# Reading an antibody interface on a glutaredoxin domain

A phenylalanine on a helix is the only aromatic residue in this site, among polar loops and several positive charges. The target is a glutaredoxin domain-containing protein from Planctomycetota, and the binder is an antibody Fv. All structures and outcomes here are in silico predictions, with binding judged by a model's score for the interface.

Target sequence: MNPTGELLVFTQETCPKCDEAKKKLKAAGMEYKEIRVDTIEGRAEFALHISSINTTPAFYYNGAEYRKVEDVLKQRGK

Starting design: VH: QVQLVQSGAEVKKPGSSVKVSCKASGGSSSGELIIFSWVRQAPGQGLEWMGGIIAQVGKTNYAQKFQGRVTITADESTSTAYMELSSLRSEDTAVYYCARNGIPNYKIVWGQGTTVTVSS VL: DIQMTQSPSSVSTSVGDRVTITCRASQDIDDDLAWYQQKPGKAPKLLIYDADSLESGVPSRFSGSGSGTDFTLTISTLQPEDFATYYCQQSYTNAWTFGGGTKVDIK

This is the structural model for those sequences.
């Protein structure tokens, strides 16, 4: 079922802000799929979902993109 | 270090089109997404973003002012981006810059600029 | 669109003076702000990225500060080669916007 509730988290290798965001998601018990943008497949997924964000981490949840993990957590259950 | 070299100056008549190229050299293929952006500067004026492209996937984004008149493309095999502006008017006389950055947003590298003069 | 309001539009000053230039963003842009120097006939030259990080080869008399919506470029002791126009630029989105510029002229 979770494709509409699936959280995508776009990350790259060596990304302290990505590591911090993943820790916050884990602590909040929120499931996510990590997509590495330093791979060919991850770049394609990023371009498919993310239109205006130009940094990592980036988040895609329920049809919307987010820059901050806190804003994603506010959307949980919606 | 990435260097951007743009095509030479152009003199155009109103109603025609111009296509400016921007070739990157020394660029790394570390797997990051690469954005080419186009910015113009009319004489005595400030900097105006026109649009950009994510080179690896061809996804474009255009400023509303130029929507319908600008086309930005990229050729990944030659590390070259192009900007074509159609239906030229005298107010399109400007220096056209390309710029390049990776994702995440690193320091932005600029080309030398291409002067386009639109004269009747 | 994110509007960048830069002030002042010009300043007349002397070698050795402290110059402060500000930019205000119409929304929170974190630290995704750059400062550029431009001289006539030349491309913009990057001075500061990520609001406060000095670009390699840029003299330490240049510094940047701020985050969120309010940002400042400071030239601590103006040198003759610093007479130029300065621009801020947000890169928080792929749709870049620039401040209107600040022309720093000799008094």
């Amino acid at each position: 079922m979770n494709p509409t509730g699936e959280l995508l988290v776009f990350t790259q290798e060596t990304c302290p802000k990505c590591d911090e965001a993943k820790k916050k998601l884990k602590a909040a018990g929120m499931e996510y799929k990590e997509i590495r943008v330093d791979t060919i497949e991850g770049r394609a997924e990023f371009a498919l979902h993310i239109s205006s964000i130009n940094t990592t981490p980036a988040f895609y949840y329920n049809g919307a993109e987010y820059r901050k993990v806190e804003d994603v957590l506010k959307q949980r259950g919606k | 270090q990435v260097q951007l070299v743009q095509s030479g100056a152009e003199v155009k008549k109103p109603g025609s089109s111009v296509k400016v190229s921007c070739k990157a050299s020394g660029g790394s293929s570390s797997g990051e997404l690469i954005i080419f952006s186009w910015v113009r500067q009319a004489p005595g004026q400030g900097l105006e973003w026109m649009g950009g492209i994510i080179a690896q996937v061809g996804k474009t984004n255009y400023a509303q002012k130029f929507q319908g008149r600008v086309t930005i493309t990229a050729d990944e095999s030659t590390s070259t981006a192009y900007m074509e502006l159609s239906s030229l008017r005298s107010e399109d006389t400007a220096v056209y810059y390309c710029a390049r950055n990776g994702i995440p947003n690193y320091k932005i590298v600029w080309g030398q600029g291409t002067t386009v003069t639109v004269s009747s | 669109d994110i509007q960048m309001t830069q002030s002042p539009s010009s300043v007349s000053t002397s070698v050795g003076d402290r110059v402060t230039i500000t930019c205000r963003a119409s929304q929170d842009i974190d630290d995704d702000l750059a400062w550029y120097q431009q001289k006539p006939g030349k491309a913009p030259k990057l001075l500061i990225y990520d609001a406060d990080s000095l670009e390699s080869g840029v003299p330490s008399r240049f510094s940047g500060s701020g985050s969120g919506t309010d940002f400042t470029l400071t030239i601590s002791t103006l040198q003759p080669e610093d007479f130029a126009t300065y621009y801020c630029q947000q890169s928080y989105t792929n749709a870049w916007t620039f401040g209107g510029g600040t022309k720093v002229d000799i008094k």

Numbering is sequential along each chain, not by an antibody scheme. At the start, the heavy chain covered target Arg43, Phe46 and Thr55, the light chain faced target Arg67 and Lys68, and both met the loop around target Asn54. Each candidate was made from the running best and compared with it.

## Candidate 1

Light-chain Asp28Tyr with Tyr92Phe was inferior by the score. Asp28 in CDR-L1 had formed a salt bridge with target Lys68, while Tyr92 in CDR-L3 lay against target Arg67. The new complex could not be modelled reliably, so the lost charge is only a suspect.

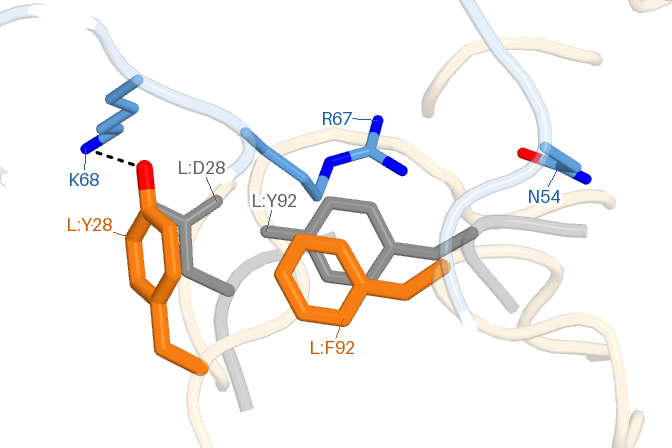
Light-chain Asp28Tyr and Tyr92Phe near target Asn54, Arg67 and Lys68, with old side chains gray, new ones orange and the target blue. Each close-up shows one of several predicted models, with close polar atoms joined by dashes; the text goes by what most predictions agree on, which may be fewer bonds.

## Candidate 2

Heavy-chain Leu33Phe and Ile103Ala weakened the modelled interaction. Leu33 in CDR-H1 and Ile103 in CDR-H3 had both rested on target Phe46. Enlarging one and shortening the other may have spoiled that fit, but no dependable structure emerged.

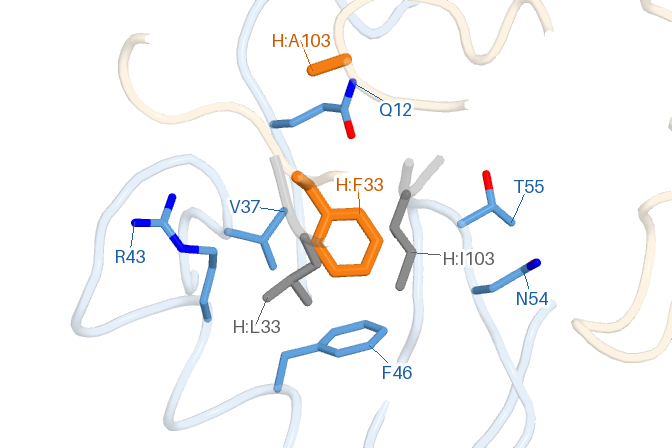
Heavy-chain Leu33Phe and Ile103Ala near target Arg43, Phe46 and Thr55.

## Candidate 3

Heavy-chain Ile103Met with Tyr106Pro had a large positive predicted effect and became the running best. Met103 kept isoleucine's contacts with target Phe46, Asn54 and Thr55, while position 106 had no lasting contact before or after. Flexible methionine may fit better, or proline may stiffen CDR-H3; their contributions cannot be separated.

Elsewhere, heavy-chain Ile35 and light-chain Asn94 settled against target Asn54, which lost its hydrogen bond to light-chain Ser91. Light-chain Asp31 gained a salt bridge to target Lys17, and Asp30 lost one to target Lys68.

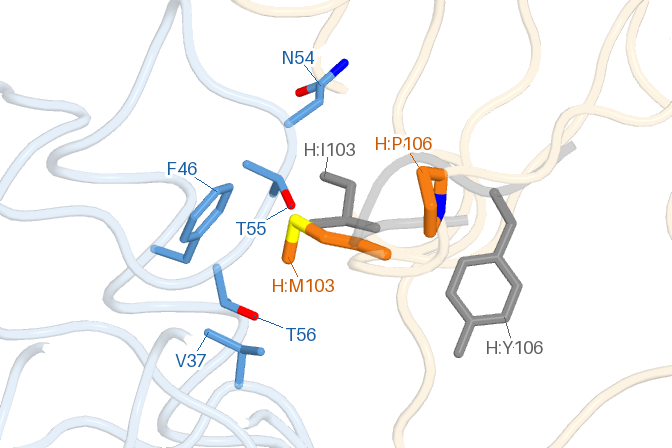
Heavy-chain Ile103Met and Tyr106Pro with target Phe46, Asn54 and Thr55.

## Candidate 4

For heavy-chain Met103Ser with light-chain Tyr92Asp, the predicted effect was negative. Ser103 hydrogen-bonded to target Gln12, Asn54 and Thr55 but lost Phe46. Asp92 replaced ring packing with salt bridges to target Arg67 and Lys68. The new polar bonds apparently did not repay the lost packing.

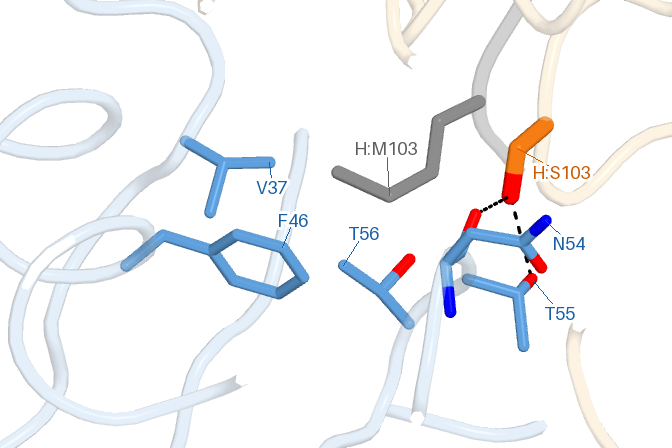
Heavy-chain Met103Ser with target Phe46, Asn54 and Thr55.

## Candidate 5

The modelled interaction grew weaker with heavy-chain Ile35Gly and Lys59Gln. Glycine removed the CDR-H1 side chain that had touched target Asn54. In CDR-H2, Lys59 had hydrogen-bonded to the backbone of target Ala47 and Ile50 and leaned on Ser51; the shorter glutamine kept only the Ile50 bond. Either loss could have mattered.

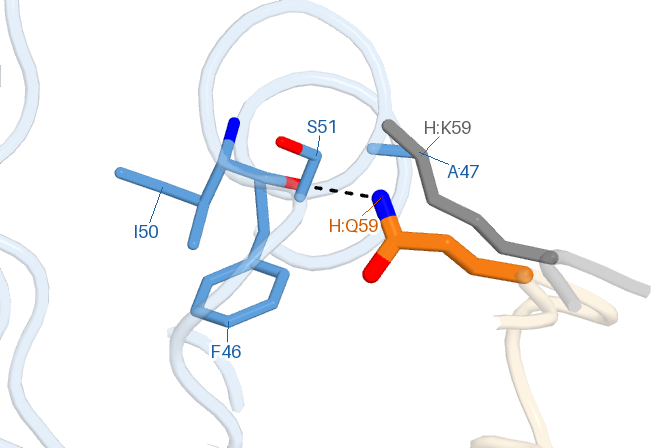
Heavy-chain Lys59Gln with target Ala47, Ile50 and Ser51.

## Candidate 6

Light-chain Asp28Ala alone was inferior by the score. Alanine could not keep the salt bridge to target Lys68. Light-chain Asp30 took over that pairing, but Asp31 lost target Lys17, suggesting that neighbouring acids cannot freely substitute for Asp28.

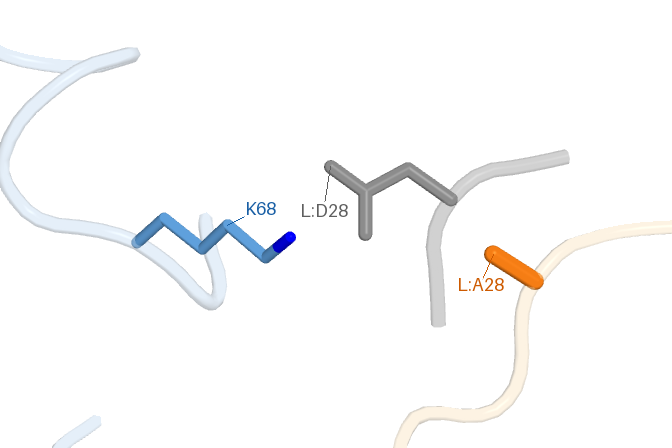
Light-chain Asp28Ala with target Lys68.

## Candidate 7

Heavy-chain Met103His with light-chain Asn94Lys made the modelled interaction much weaker. Met103 had lain on target Phe46, and Asn94 had hydrogen-bonded to the backbone of target Ser51 and Ser52. A rigid polar ring and a long cation may suit those places poorly, though the resulting structure was too uncertain to tell.

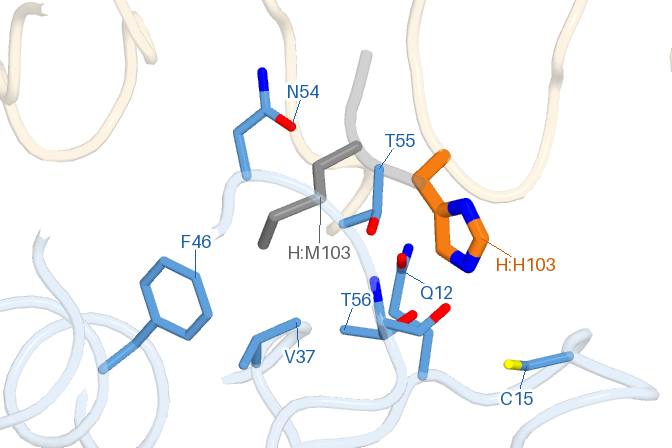
Heavy-chain Met103His near target Phe46, Asn54 and Thr55.

## Candidate 8

Heavy-chain Pro104Gln and light-chain Asp32Glu together had a negative predicted effect. Gln104 retained proline's contact with target Gln12, reached Cys15 and hydrogen-bonded to Thr56. Glu32 kept the salt bridge to target Arg67 and added Lys17. Heavy-chain Val57 left target Ala47, but these mostly added contacts do not explain the decline.

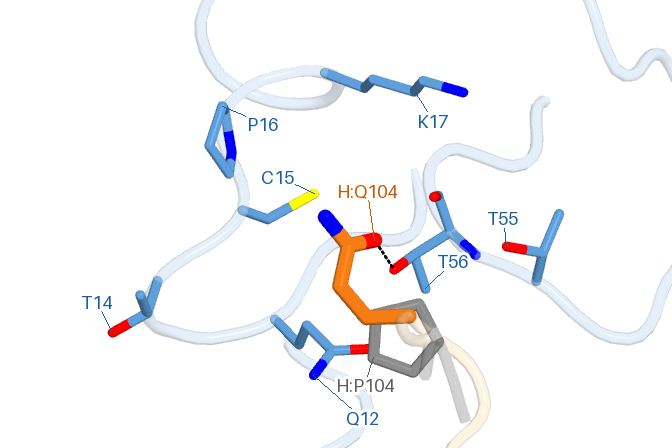
Heavy-chain Pro104Gln with target Gln12, Cys15 and Thr56.

## Candidate 9

Heavy-chain Leu33Lys with light-chain Tyr92Pro proved far inferior by the score. Leu33 had touched target Val37 and Arg43, where lysine would risk repulsion. Proline could distort the backbone through which Tyr92 had bonded to target Arg67. Both are conjectures, since the model found no trustworthy arrangement.

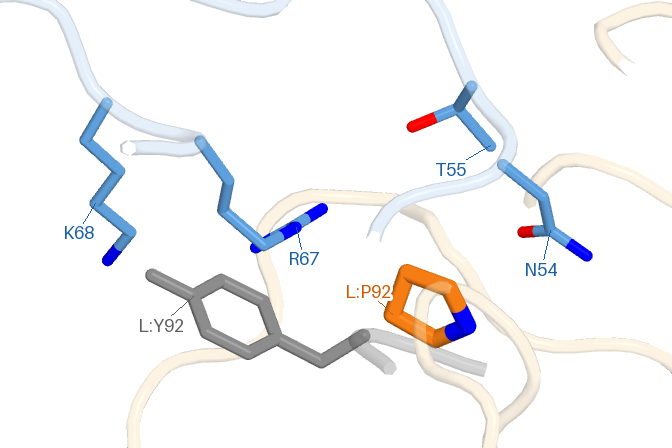
Light-chain Tyr92Pro near target Arg67 and Lys68.

## Candidate 10

With heavy-chain Ile35Gln and light-chain Asp32Glu, the modelled interaction weakened. Gln35 only grazed target Asn54, where isoleucine had packed, while Glu32 preserved the bridge to target Arg67. Light-chain Ser91 regained its bond to Asn54, but Asn94 lost its packing there and Asp31 lost target Lys17. A looser fit around Asn54 may have contributed.

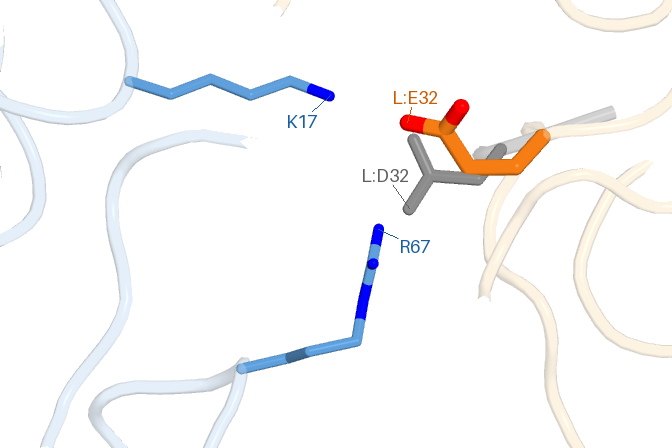
Light-chain Asp32Glu with target Lys17 and Arg67.

## Candidate 11

Heavy-chain Pro104Ser made the modelled interaction much stronger and was carried forward. Proline had only packed against target Gln12. Serine added hydrogen bonds to Gln12 and the backbone of target Thr14, and touched Cys15. Next door, heavy-chain Met103 gained packing and a backbone hydrogen bond with target Thr56, although Val57 left target Ala47.

A small hydroxyl seems well matched to this polar loop. Removing proline may not suffice, since the longer glutamine had brought no gain, albeit alongside another edit.

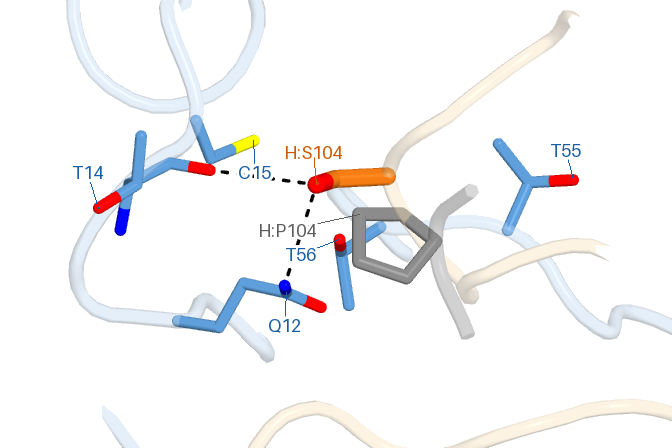
Heavy-chain Pro104Ser with target Gln12, Thr14, Cys15 and Thr56.

## Candidate 12

The predicted effect of light-chain Ser53Thr with Asn94Ser was negative. Position 53 in CDR-L2 stayed clear of the target. Ser94 still held target Ser52 and Asn54 but lost asparagine's hydrogen bond to the Ser51 backbone, which heavy-chain Asn61 picked up. Serine may be too short to span this loop.

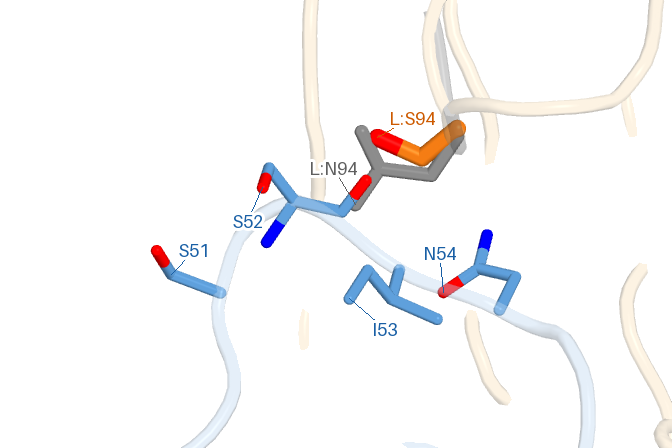
Light-chain Asn94Ser with target Ser51, Ser52 and Asn54.

## Candidate 13

Heavy-chain Gly102Asn with light-chain Tyr92Phe was inferior by the score. Phe92 kept tyrosine's contacts with target Arg67 and also touched Lys68. Position 102 made no lasting contact either way, yet heavy-chain Ser104 lost its hydrogen bond to target Gln12. Replacing glycine may have shifted CDR-H3, though the missing tyrosine hydroxyl could also matter.

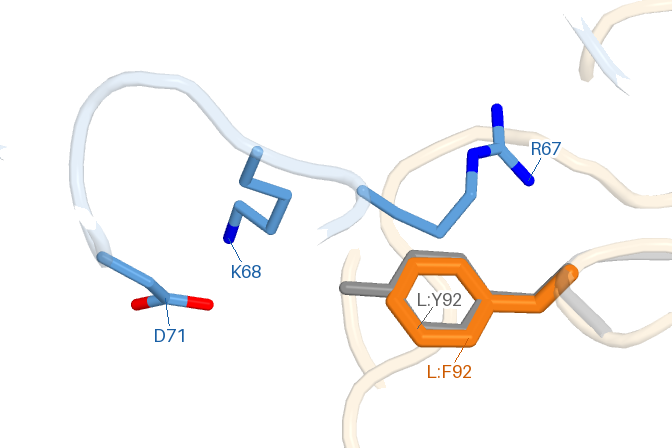
Light-chain Tyr92Phe with target Arg67 and Lys68.

## Candidate 14

Light-chain Asp28Phe and Tyr92Gly had a strongly negative predicted effect. Phe28 lost hold of target Lys68, and Gly92 gave up the packing and backbone bond at target Arg67. Light-chain Asp30, Asp31 and Asp32 all paired with Lys68, apparently without compensating.

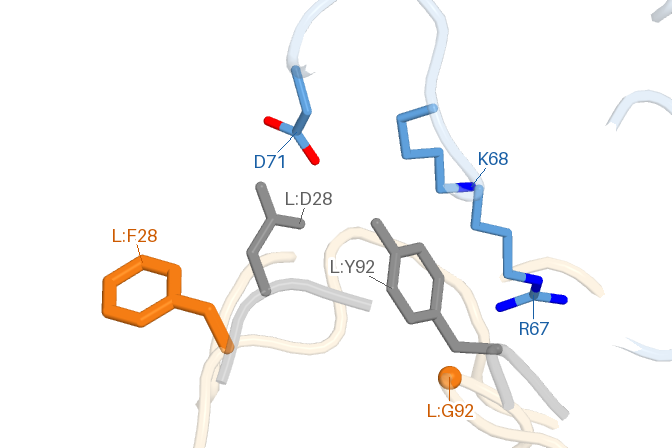
Light-chain Asp28Phe and Tyr92Gly with target Arg67 and Lys68.

## Candidate 15

Light-chain Tyr92Arg by itself greatly weakened the modelled interaction. Arginine kept the backbone bond and packing at target Arg67 and added a salt bridge to target Asp71. However, it placed a positive charge beside Arg67, and repulsion, perhaps with the loss of the ring, probably outweighed the gain.

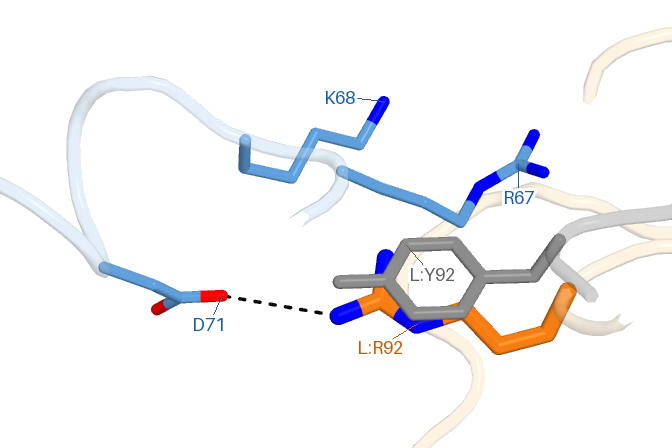
Light-chain Tyr92Arg with target Arg67 and Asp71.

## Candidate 16

Heavy-chain Ile35Val with light-chain Asn94Ser came out inferior by the score. The smaller valine still touched target Asn54, but Ser94 again ceded the bond with target Ser51 to heavy-chain Asn61. Heavy-chain Met103 also lost its packing on target Thr56. Two declines with Ser94 suggest a preference for asparagine, although neither isolated it.

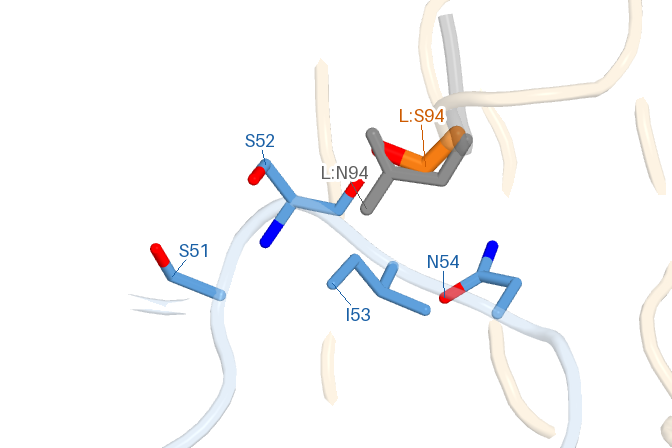
Light-chain Asn94Ser with target Ser51, Ser52 and Asn54.

## Candidate 17

Heavy-chain Val57Ile with Lys107Arg was superior by the score and became the running best. Ile57 in CDR-H2 lay against target Arg43 as valine had, and position 107 in CDR-H3 stayed off the target. An extra carbon might cover Arg43 better, but the unchanged contacts leave the gain unexplained.

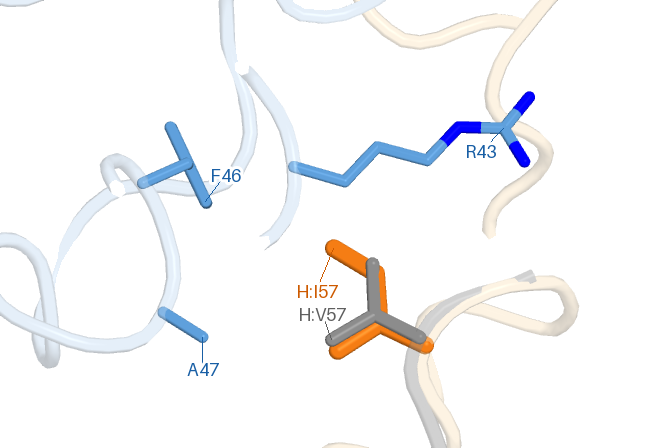
Heavy-chain Val57Ile with target Arg43, Phe46 and Ala47.

## Candidate 18

Light-chain Asp28Ser had a large negative predicted effect. The salt bridge to target Lys68 disappeared, as did that between light-chain Asp32 and target Lys17. As with alanine, neutralising this position seemed to disturb the wider charge network.

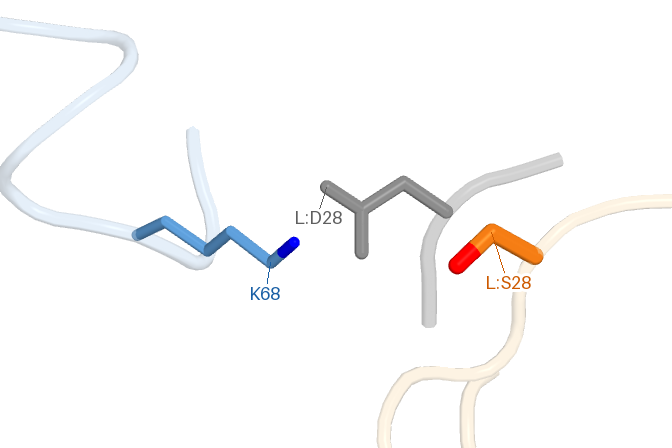
Light-chain Asp28Ser with target Lys68.

## The final design and the site's preferences

Candidate 17 was the overall best, far superior to the start by the score and with a confidently modelled interface. It carried heavy-chain Val57Ile, Ile103Met, Pro104Ser, Tyr106Pro and Lys107Arg, with the light chain unchanged.

Final design: VH: QVQLVQSGAEVKKPGSSVKVSCKASGGSSSGELIIFSWVRQAPGQGLEWMGGIIAQIGKTNYAQKFQGRVTITADESTSTAYMELSSLRSEDTAVYYCARNGMSNPRIVWGQGTTVTVSS VL: DIQMTQSPSSVSTSVGDRVTITCRASQDIDDDLAWYQQKPGKAPKLLIYDADSLESGVPSRFSGSGSGTDFTLTISTLQPEDFATYYCQQSYTNAWTFGGGTKVDIK

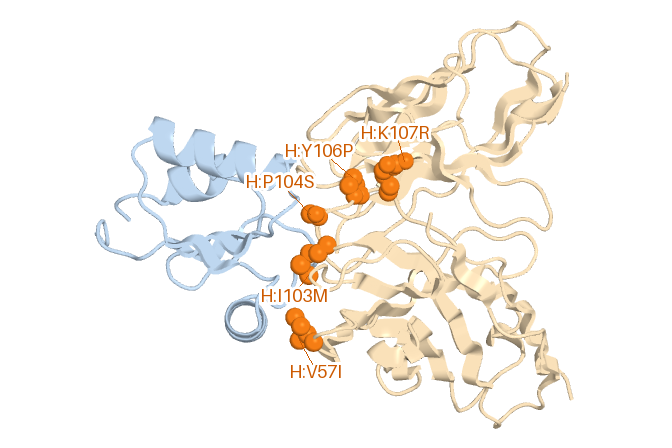
The final complex, with the target pale blue, the binder pale orange and side chains that differ from the start as orange spheres.

On the heavy chain, the predictions favor a flexible hydrophobic residue at 103 against target Phe46 and the Asn54 to Thr56 loop, followed by a small hydroxyl at 104 for target Gln12 and Thr14. Ser104 was the only gain traced to a single edit. Paired edits give softer support to aliphatic residues at 33, 35 and 57, and to lysine at 59 reaching the target backbone.

On the light chain, they favor aspartate at 28 for target Lys68, with neighbouring acids facing target Lys17 and Arg67. Tyrosine suits 92 against Arg67, and asparagine appears to suit 94 along target Ser51 to Asn54. They disfavor neutralising Asp28, placing a cation beside Arg67, and trading the packing at heavy-chain 103 and light-chain 92 for extra polar bonds.